Engineer: The target is Protein MIZU-KUSSEI 1, from asterids.

Target sequence: MTPVCKLPSLPGGRLPDTKSVASGGGSSRITGTLFGYRKGRVSFSIQDNPRTLPTLVVELAMQTLVLQKELSAGMLRIALECEKSPEKEKMNLLHEPVWTMFCNGKKNGYGVKREATEEDLHVMEVLKAVSMGAGVLPPRSEEEGVDGEMAYMRAHFERVVGSKDSESLYMLSPDGHNGPDLSIFFVRI

Starting minibinder: KSITVRILENLVYIDDGLFKIINILKAAGMTKSLAYKSAVKSKNIVSEMIFELMDRDPSEDEQQ

A model of the two together, with the target as the first chain:
């Protein structure tokens, strides 16, 4: 748990120490952020580190309050499934536009890839010093009141690439043993 | 693929195109133009369609 090794993430995936990278080449760490308005839906973003632009934003048919409830219950496994398409044989897995979503094994709506909005980028900018944590960001406008509050959870995830058709993200806990167990799976079937 | 997935994929494709058009118009300084305003309105409509369909139960399409 401590100390935490915070190696810089470089464009092109190269680390400063090539010997240590070669040993860990099958997995990598990313920053994952779940965020949403109290009465809205959850978005999930992936960044190489907290200070970079998102490489993925997926909007989930999951209400923010539902996410909070599931995490407080201790374990949440989100599976995002899509079907192989002969017309898009070479598409990067994480570039798929639409996913059927499963929450703890139960089909429950869809996930939809989208471009980062100005609002998403504002959230990322406010959180740029946060590597791990959960909380609520204040409304951007006082007239929004509590409905303008943005709940977030940011964590390190271990990214494990299974194949060109499967990738798993496992949330890393600061103490390694306590707190919610969150996993997000992307799969073509 | 289910009907809902097929519709969503096309809406996401359209949404992405509108996003790119909006960004081109912004970079050109044309945020007061009809083209810009229309693209923004269109993107909002497409986004609302996506939001509505995202809550649909995937199991219902399998029974049709």
């Amino acid at each position: 748990m401590t100390p935490v090794c915070k190696l810089p993430s470089l464009p092109g995936g190269r680390l400063p120490d090539t010997k240590s990278v070669a040993s860990g080449g099958g997995s990598s760490r990313i920053t994952g952020t779940l965020f949403g308005y109290r009465k809205g839906r959850v978005s999930f973003s992936i960044q190489d580190n907290p200070r970079t632009l998102p490489t993925l934003v997926v909007e989930l048919a999951m209400q923010t309050l539902v996410l909070q409830k599931e995490l407080s219950a201790g374990m949440l496994r989100i599976a995002l499934e899509c079907e192989k398409s002969p017309e898009k044989e070479k598409m990067n897995l994480l570039h798929e536009p639409v996913w059927t979503m499963f929450c703890n094994g139960k089909k429950n709506g869809y996930g939809v890839k989208r471009e980062a909005t100005e609002e998403d980028l504002h959230v990322m900018e406010v959180l740029k010093a946060v590597s791990m944590g959960a909380g609520v960001l204040p409304p951007r406008s006082e007239e929004e009141g509590v409905d303008g509050e943005m709940a977030y959870m940011r964590a390190h995830f271990e990214r494990v690439v299974g194949s060109k058709d499967s990738e798993s993200l496992y949330m890393l806990s600061p103490d390694g043993h306590n707190g919610p167990d969150l996993s997000i799976f992307f799969v073509r079937i | 693929k289910s009907i809902t997935v097929r519709i969503l994929e096309n809406l996401v494709y359209i949404d992405d195109g509108l996003f790119k058009i909006i960004n081109i118009l912004k970079a050109a300084g044309m945020t007061k133009s009809l083209a810009y305003k229309s693209a923004v309105k269109s993107k909002n409509i497409v986004s609302e369609m996506i939001f509505e369909l995202m809550d649909r139960d995937p199991s219902e399409d399998e029974q049709q």

Analyst: All structures and outcomes here are computed predictions, not laboratory measurements.

Engineer: The first trial puts serine in place of binder Phe51, which packs against target Arg41 and Glu59, and arginine in place of Pro58, which rests on target Thr100, Gly109 and Tyr110. Does this reduce affinity?

Analyst: No, predicted affinity increases, making this the parent sequence. Ser51 keeps a backbone hydrogen bond to target Arg41 and adds one from its side chain. Arg58 reaches target Ala61 and Asn108. Either mutation could be responsible.

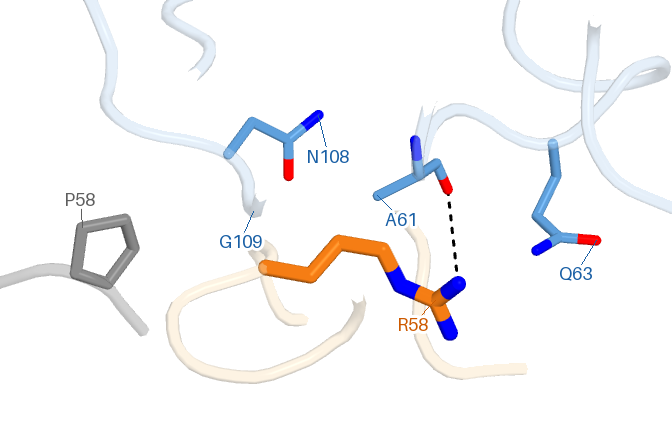
Arginine in place of Pro58 near target Ala61 and Asn108, with the old side chain gray, the new orange and the target blue. Throughout, dashed lines are the polar contacts of just the one model drawn; the text follows the consensus of the predictions, so the two can differ.

Engineer: What happens with glutamate in place of that Arg58, which hydrogen-bonds to target Ala61's backbone?

Analyst: Predicted binding stays put, so the parent stands. Glu58 engages target Thr100, Lys107 and Tyr110, but its neighbors lose backbone hydrogen bonds, perhaps an even trade.

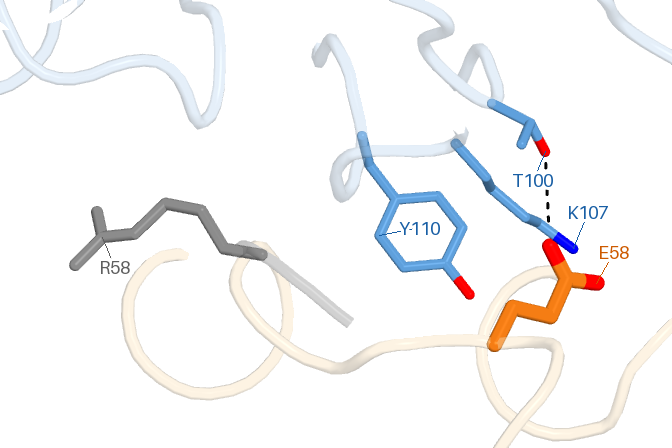
Glutamate in place of Arg58, with target Thr100, Lys107 and Tyr110.

Engineer: Verdict on arginine in place of Asp15, which has no stable contact on the first helix?

Analyst: Beneficial, by prediction, and carried forward. Arg15 only grazes target Val112, Lys113 and Arg114, so contacts explain little. A positive charge may suit the nearby target glutamates.

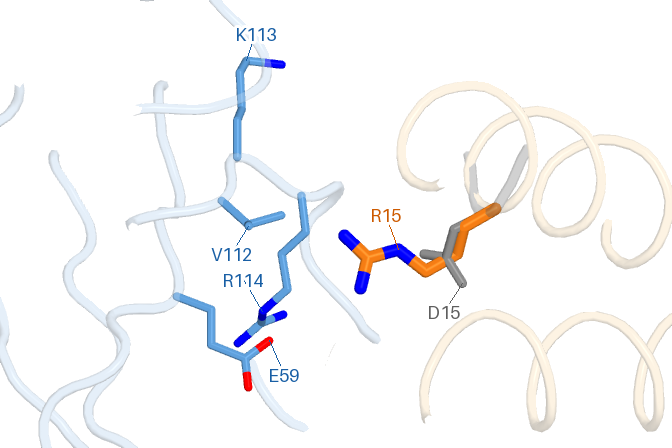
Arginine in place of Asp15, with target Val112, Lys113 and Arg114.

Engineer: Second-helix Met54 nestles against target Arg41, Glu59, Leu60 and Val112. Does isoleucine in its place reduce affinity?

Analyst: No, predicted affinity is steady, and methionine stays. Isoleucine covers much the same patch and preserves a backbone hydrogen bond with target Tyr110, which probably suffices.

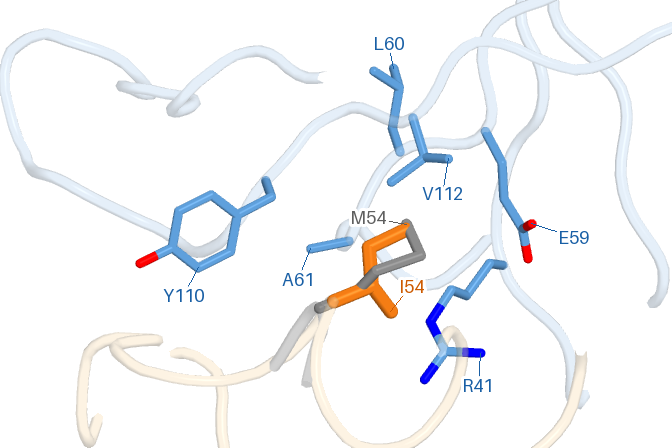
Isoleucine in place of Met54, with target Arg41, Glu59 and Val112.

Engineer: What happens with arginine in place of Tyr13, which leans on target Pro97?

Analyst: Predicted binding holds level, and the parent is unchanged. Arg13 finds no lasting partner, suggesting the ring contributes little.

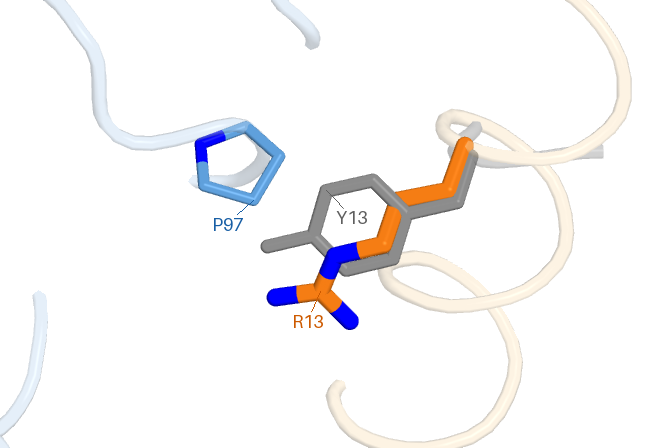
Arginine in place of Tyr13, near target Pro97.

Engineer: Verdict on threonine in place of binder Asp61, on the third helix with no regular contact?

Analyst: Neutral in the predictions, and not kept. Threonine just brushes target Lys106, probably too lightly to matter.

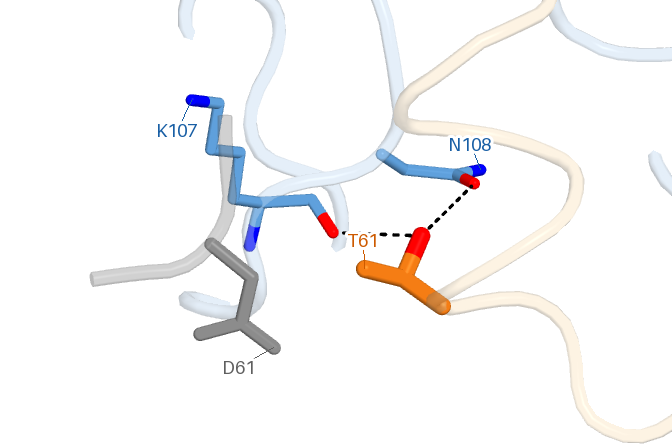
Threonine in place of Asp61, near target Lys107 and Asn108.

Engineer: Next come glutamine in place of Met54, on that Val112 patch, and tyrosine in place of Asp55, which salt-bridges target Arg41. Do they reduce affinity?

Analyst: No, computed affinity is steady, and neither is adopted. Gln54 hydrogen-bonds to target Arg41 and the backbone of Glu59 and Tyr110, while Tyr55 meets target Ala61 and Gln63. These contacts may offset the lost bridge.

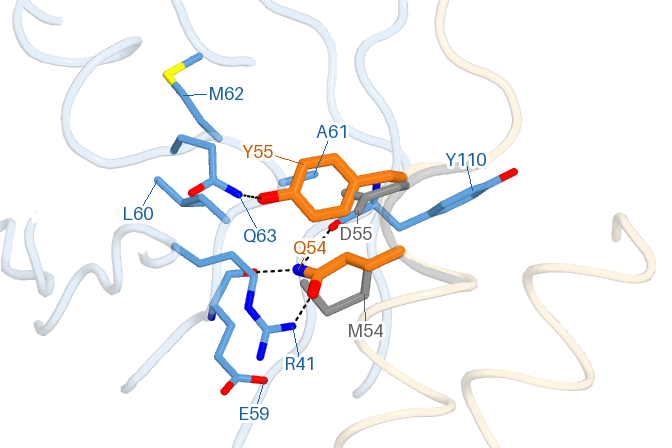
Glutamine in place of Met54 and tyrosine in place of Asp55, with target Arg41, Glu59, Ala61 and Gln63.

Engineer: What happens with lysine in place of Arg15 and glutamine in place of binder Glu60? The originals skim the target, around Lys113 and Lys107 respectively.

Analyst: Predicted binding stays put, as does the parent. Neither newcomer makes a persistent contact. Lysine's retained positive charge may be enough here.

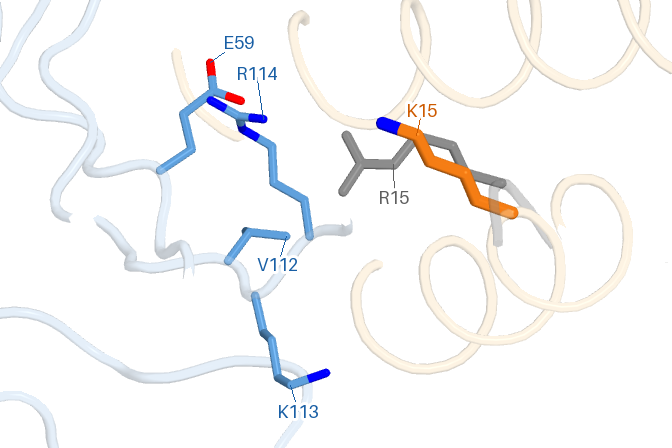
Lysine in place of Arg15, near target Val112, Lys113 and Arg114.

Engineer: Verdict on glycine in place of Leu8, which lies against target Val98 and Tyr110?

Analyst: Neutral, as modelled, so leucine remains. Glycine keeps only a faint touch on target Val98, and the contacts don't explain why losing that packing is tolerated.

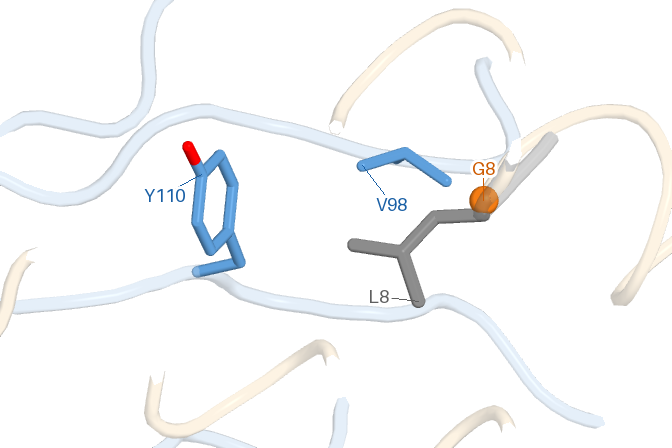
Glycine in place of Leu8, with target Val98 and Tyr110.

Engineer: Now glutamine in place of Leu53, which grazes target Tyr110, and lysine in place of Met54, beside target Arg41 and Val112. Do they reduce affinity?

Analyst: Yes, predicted affinity falls sharply, and both are dropped. No reliable bound arrangement emerges. Lysine may be repelled by target Arg41, or losing leucine may unsettle the binder's helix packing; the trial cannot separate these.

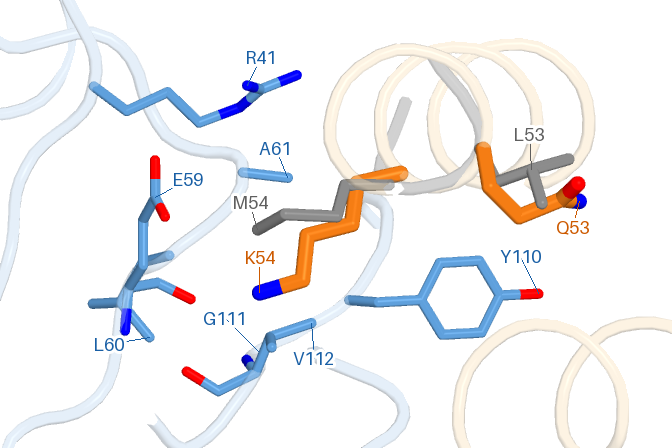
Lysine in place of Met54 and glutamine in place of Leu53, overlaid on the parent's pose near target Arg41, Tyr110 and Val112.

Engineer: What happens with glutamine in place of Tyr13, on target Pro97, plus threonine in place of the unengaged binder Asp61?

Analyst: Binding is expected to stay level, and the parent stands. Neither new residue holds a contact, again suggesting both positions are peripheral in this parent.

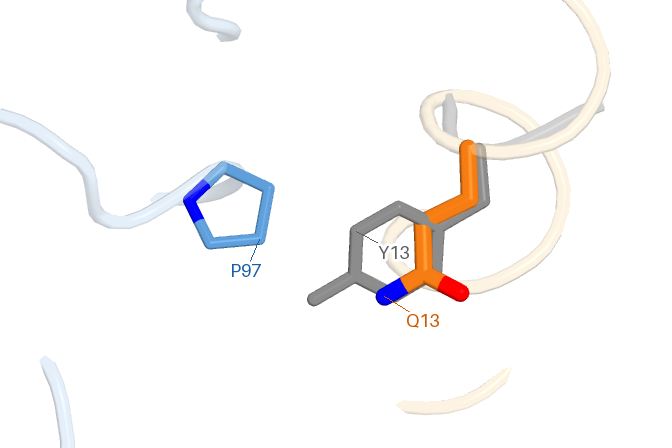
Glutamine in place of Tyr13, near target Pro97.

Engineer: Verdict on glutamate in place of Asp16, which sits near the like-charged target Glu115?

Analyst: Beneficial in the predictions, giving a new parent sequence. Target Glu115 remains close, but Glu16 forms a salt bridge with target Lys113. The extra methylene probably supplies the reach.

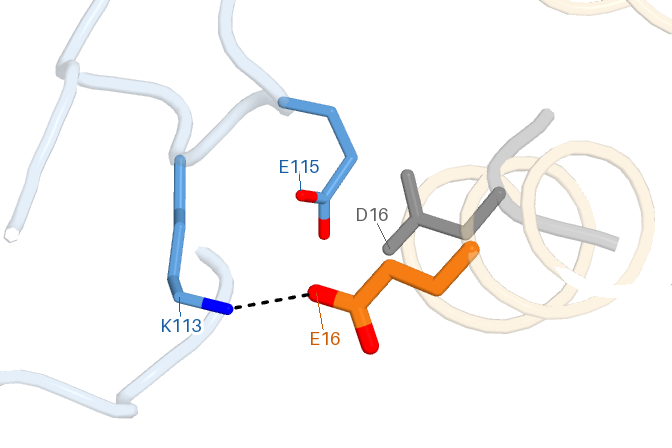
Glutamate in place of Asp16, with target Lys113 and Glu115.

Engineer: Take methionine in place of Leu8, on target Val98 and Tyr110, and proline in place of Arg58, which now lacks a steady partner. Do they reduce affinity?

Analyst: No, predicted affinity increases, and both join the parent. Met8 keeps leucine's partners. Pro58 settles against target Thr100, Lys107, Gly109 and Tyr110, and binder Asp61 gains a hydrogen bond to that tyrosine. The new contacts point toward proline, though this trial doesn't isolate it.

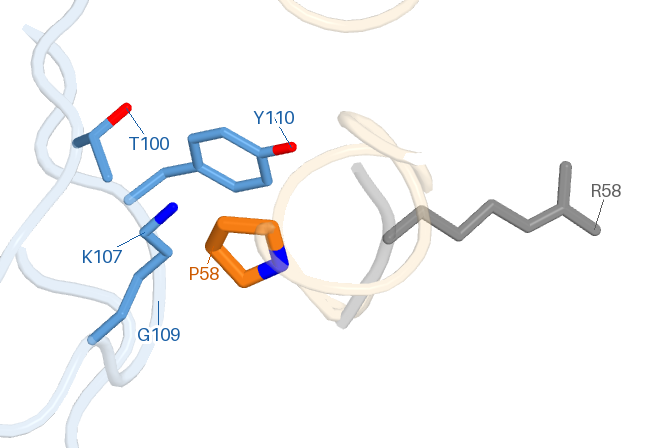
Proline in place of Arg58, with target Thr100, Lys107, Gly109 and Tyr110.

Engineer: What happens with leucine in place of Tyr13, still against target Pro97?

Analyst: Predicted binding is unmoved, so tyrosine stays. Leucine loses that contact, while binder Glu9 gains a bridge to target Lys88. Position 13 appears to accept charged, polar and hydrophobic residues alike.

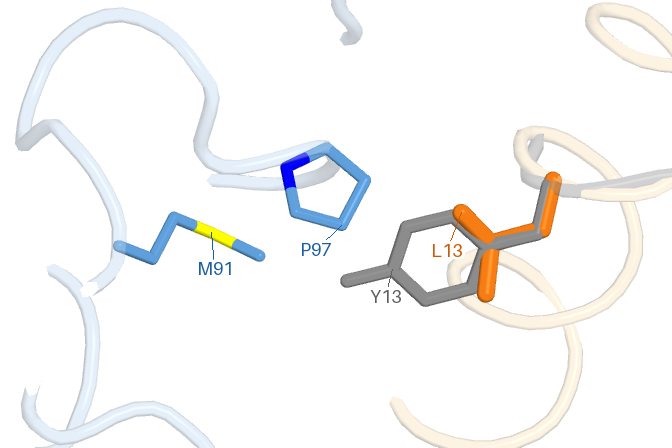
Leucine in place of Tyr13, near target Met91 and Pro97.

Engineer: Verdict on tyrosine in place of Arg15, which now hydrogen-bonds to target Lys113's backbone and salt-bridges target Glu115?

Analyst: Detrimental, by prediction, and discarded. Tyrosine merely rests against target Glu115. With aspartate also poorer and lysine tolerated in a paired trial, positive charge seems to be what counts.

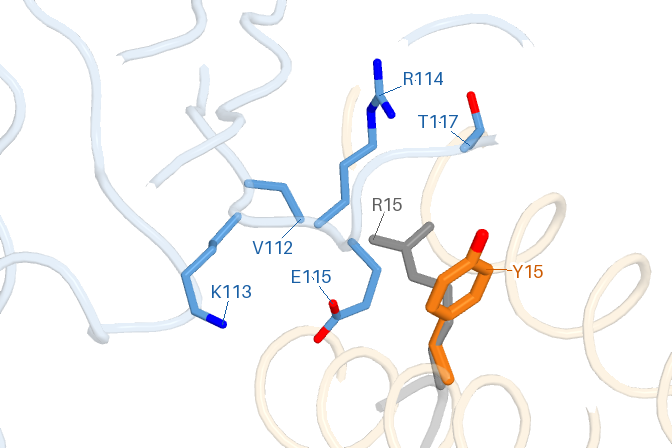
Tyrosine in place of Arg15, with target Lys113 and Glu115.

Engineer: Consider aspartate in place of Glu16, which bridges to target Lys113, and phenylalanine in place of Ser51, which hydrogen-bonds to target Arg41. Do they reduce affinity?

Analyst: Yes, predicted affinity decreases, so the parent stands. The bridge and serine's side-chain hydrogen bond vanish, although Phe51 packs against target Arg41. Glu16 helped on its own earlier, so its loss could explain this without any cost from phenylalanine.

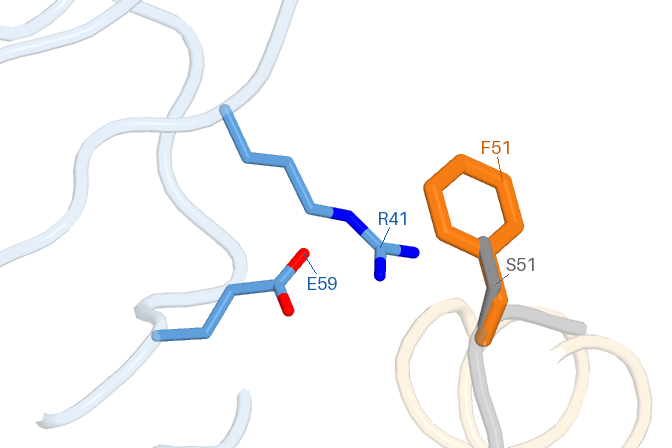
Phenylalanine in place of Ser51, with target Arg41 and Glu59.

Engineer: What happens with arginine in place of Pro58 alone, given proline's seat against target Gly109 and Tyr110?

Analyst: Predicted binding goes down, and proline stays. Arginine touches only target Ala61, while binder Asp61 and Glu62 lose their bonds to target Tyr110 and Lys107. Compact, rigid proline probably positions the third helix in this parent. That hints, without proving it, that serine drove the first trial's gain.

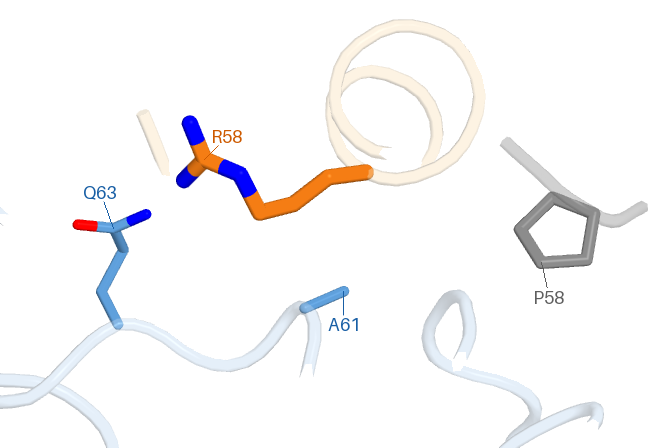
Arginine in place of Pro58, near target Ala61 and Gln63.

Engineer: Verdict on lysine in place of binder Ser59, which lightly touches target Lys107?

Analyst: Neutral, as computed, and not adopted. Lys59 lies along target Lys107 and hydrogen-bonds to its backbone, a gain perhaps cancelled by their like charges.

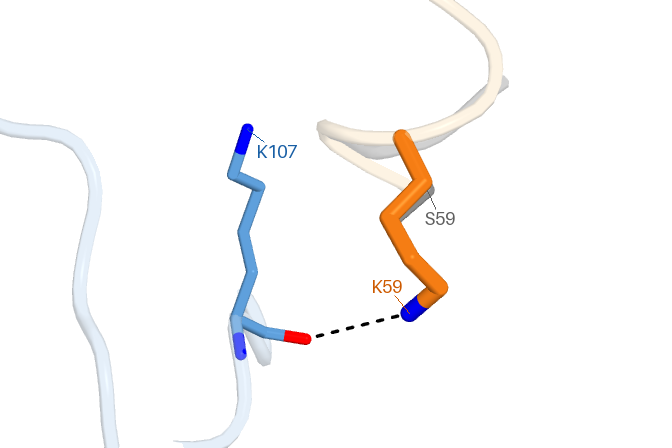
Lysine in place of Ser59, with target Lys107.

Engineer: Which design is best overall?

Analyst: The current parent sequence, carrying Met8, Arg15, Glu16 and Ser51, with Pro58 restored. It is predicted to bind far better than the start, with a confidently modelled interface.

Final sequence: KSITVRIMENLVYIREGLFKIINILKAAGMTKSLAYKSAVKSKNIVSEMISELMDRDPSEDEQQ

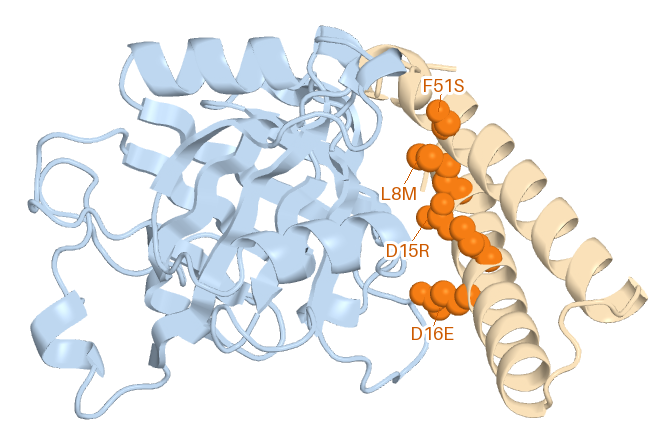
The final complex, with the target pale blue, the binder pale orange and side chains that differ from the start as orange spheres.

Engineer: What does this target want from a binder?

Analyst: The predictions favor hydrophobic packing bordered by matched charges. Binder Val5, Met8 and Val12 cover target Pro97, Val98 and Tyr110, though position 8 tolerates even glycine. Position 15 favors a positive side chain near target Glu115, and position 16 an acid long enough to reach target Lys113.

On the second helix, Ile50 and Met54 cover target Val112, and other uncharged, medium-sized residues appear acceptable at 54. Ser51 and Asp55 give target Arg41 polar partners, though neither is shown to be essential. On the third, proline at 58 fits against target Gly109 and Tyr110, supported by binder Asp61 and Glu62. Positions 13 and 59 look permissive.

The predictions disfavor aspartate or tyrosine at 15, aspartate at 16, arginine at 58 in the final design and, most strongly, Gln53 combined with Lys54.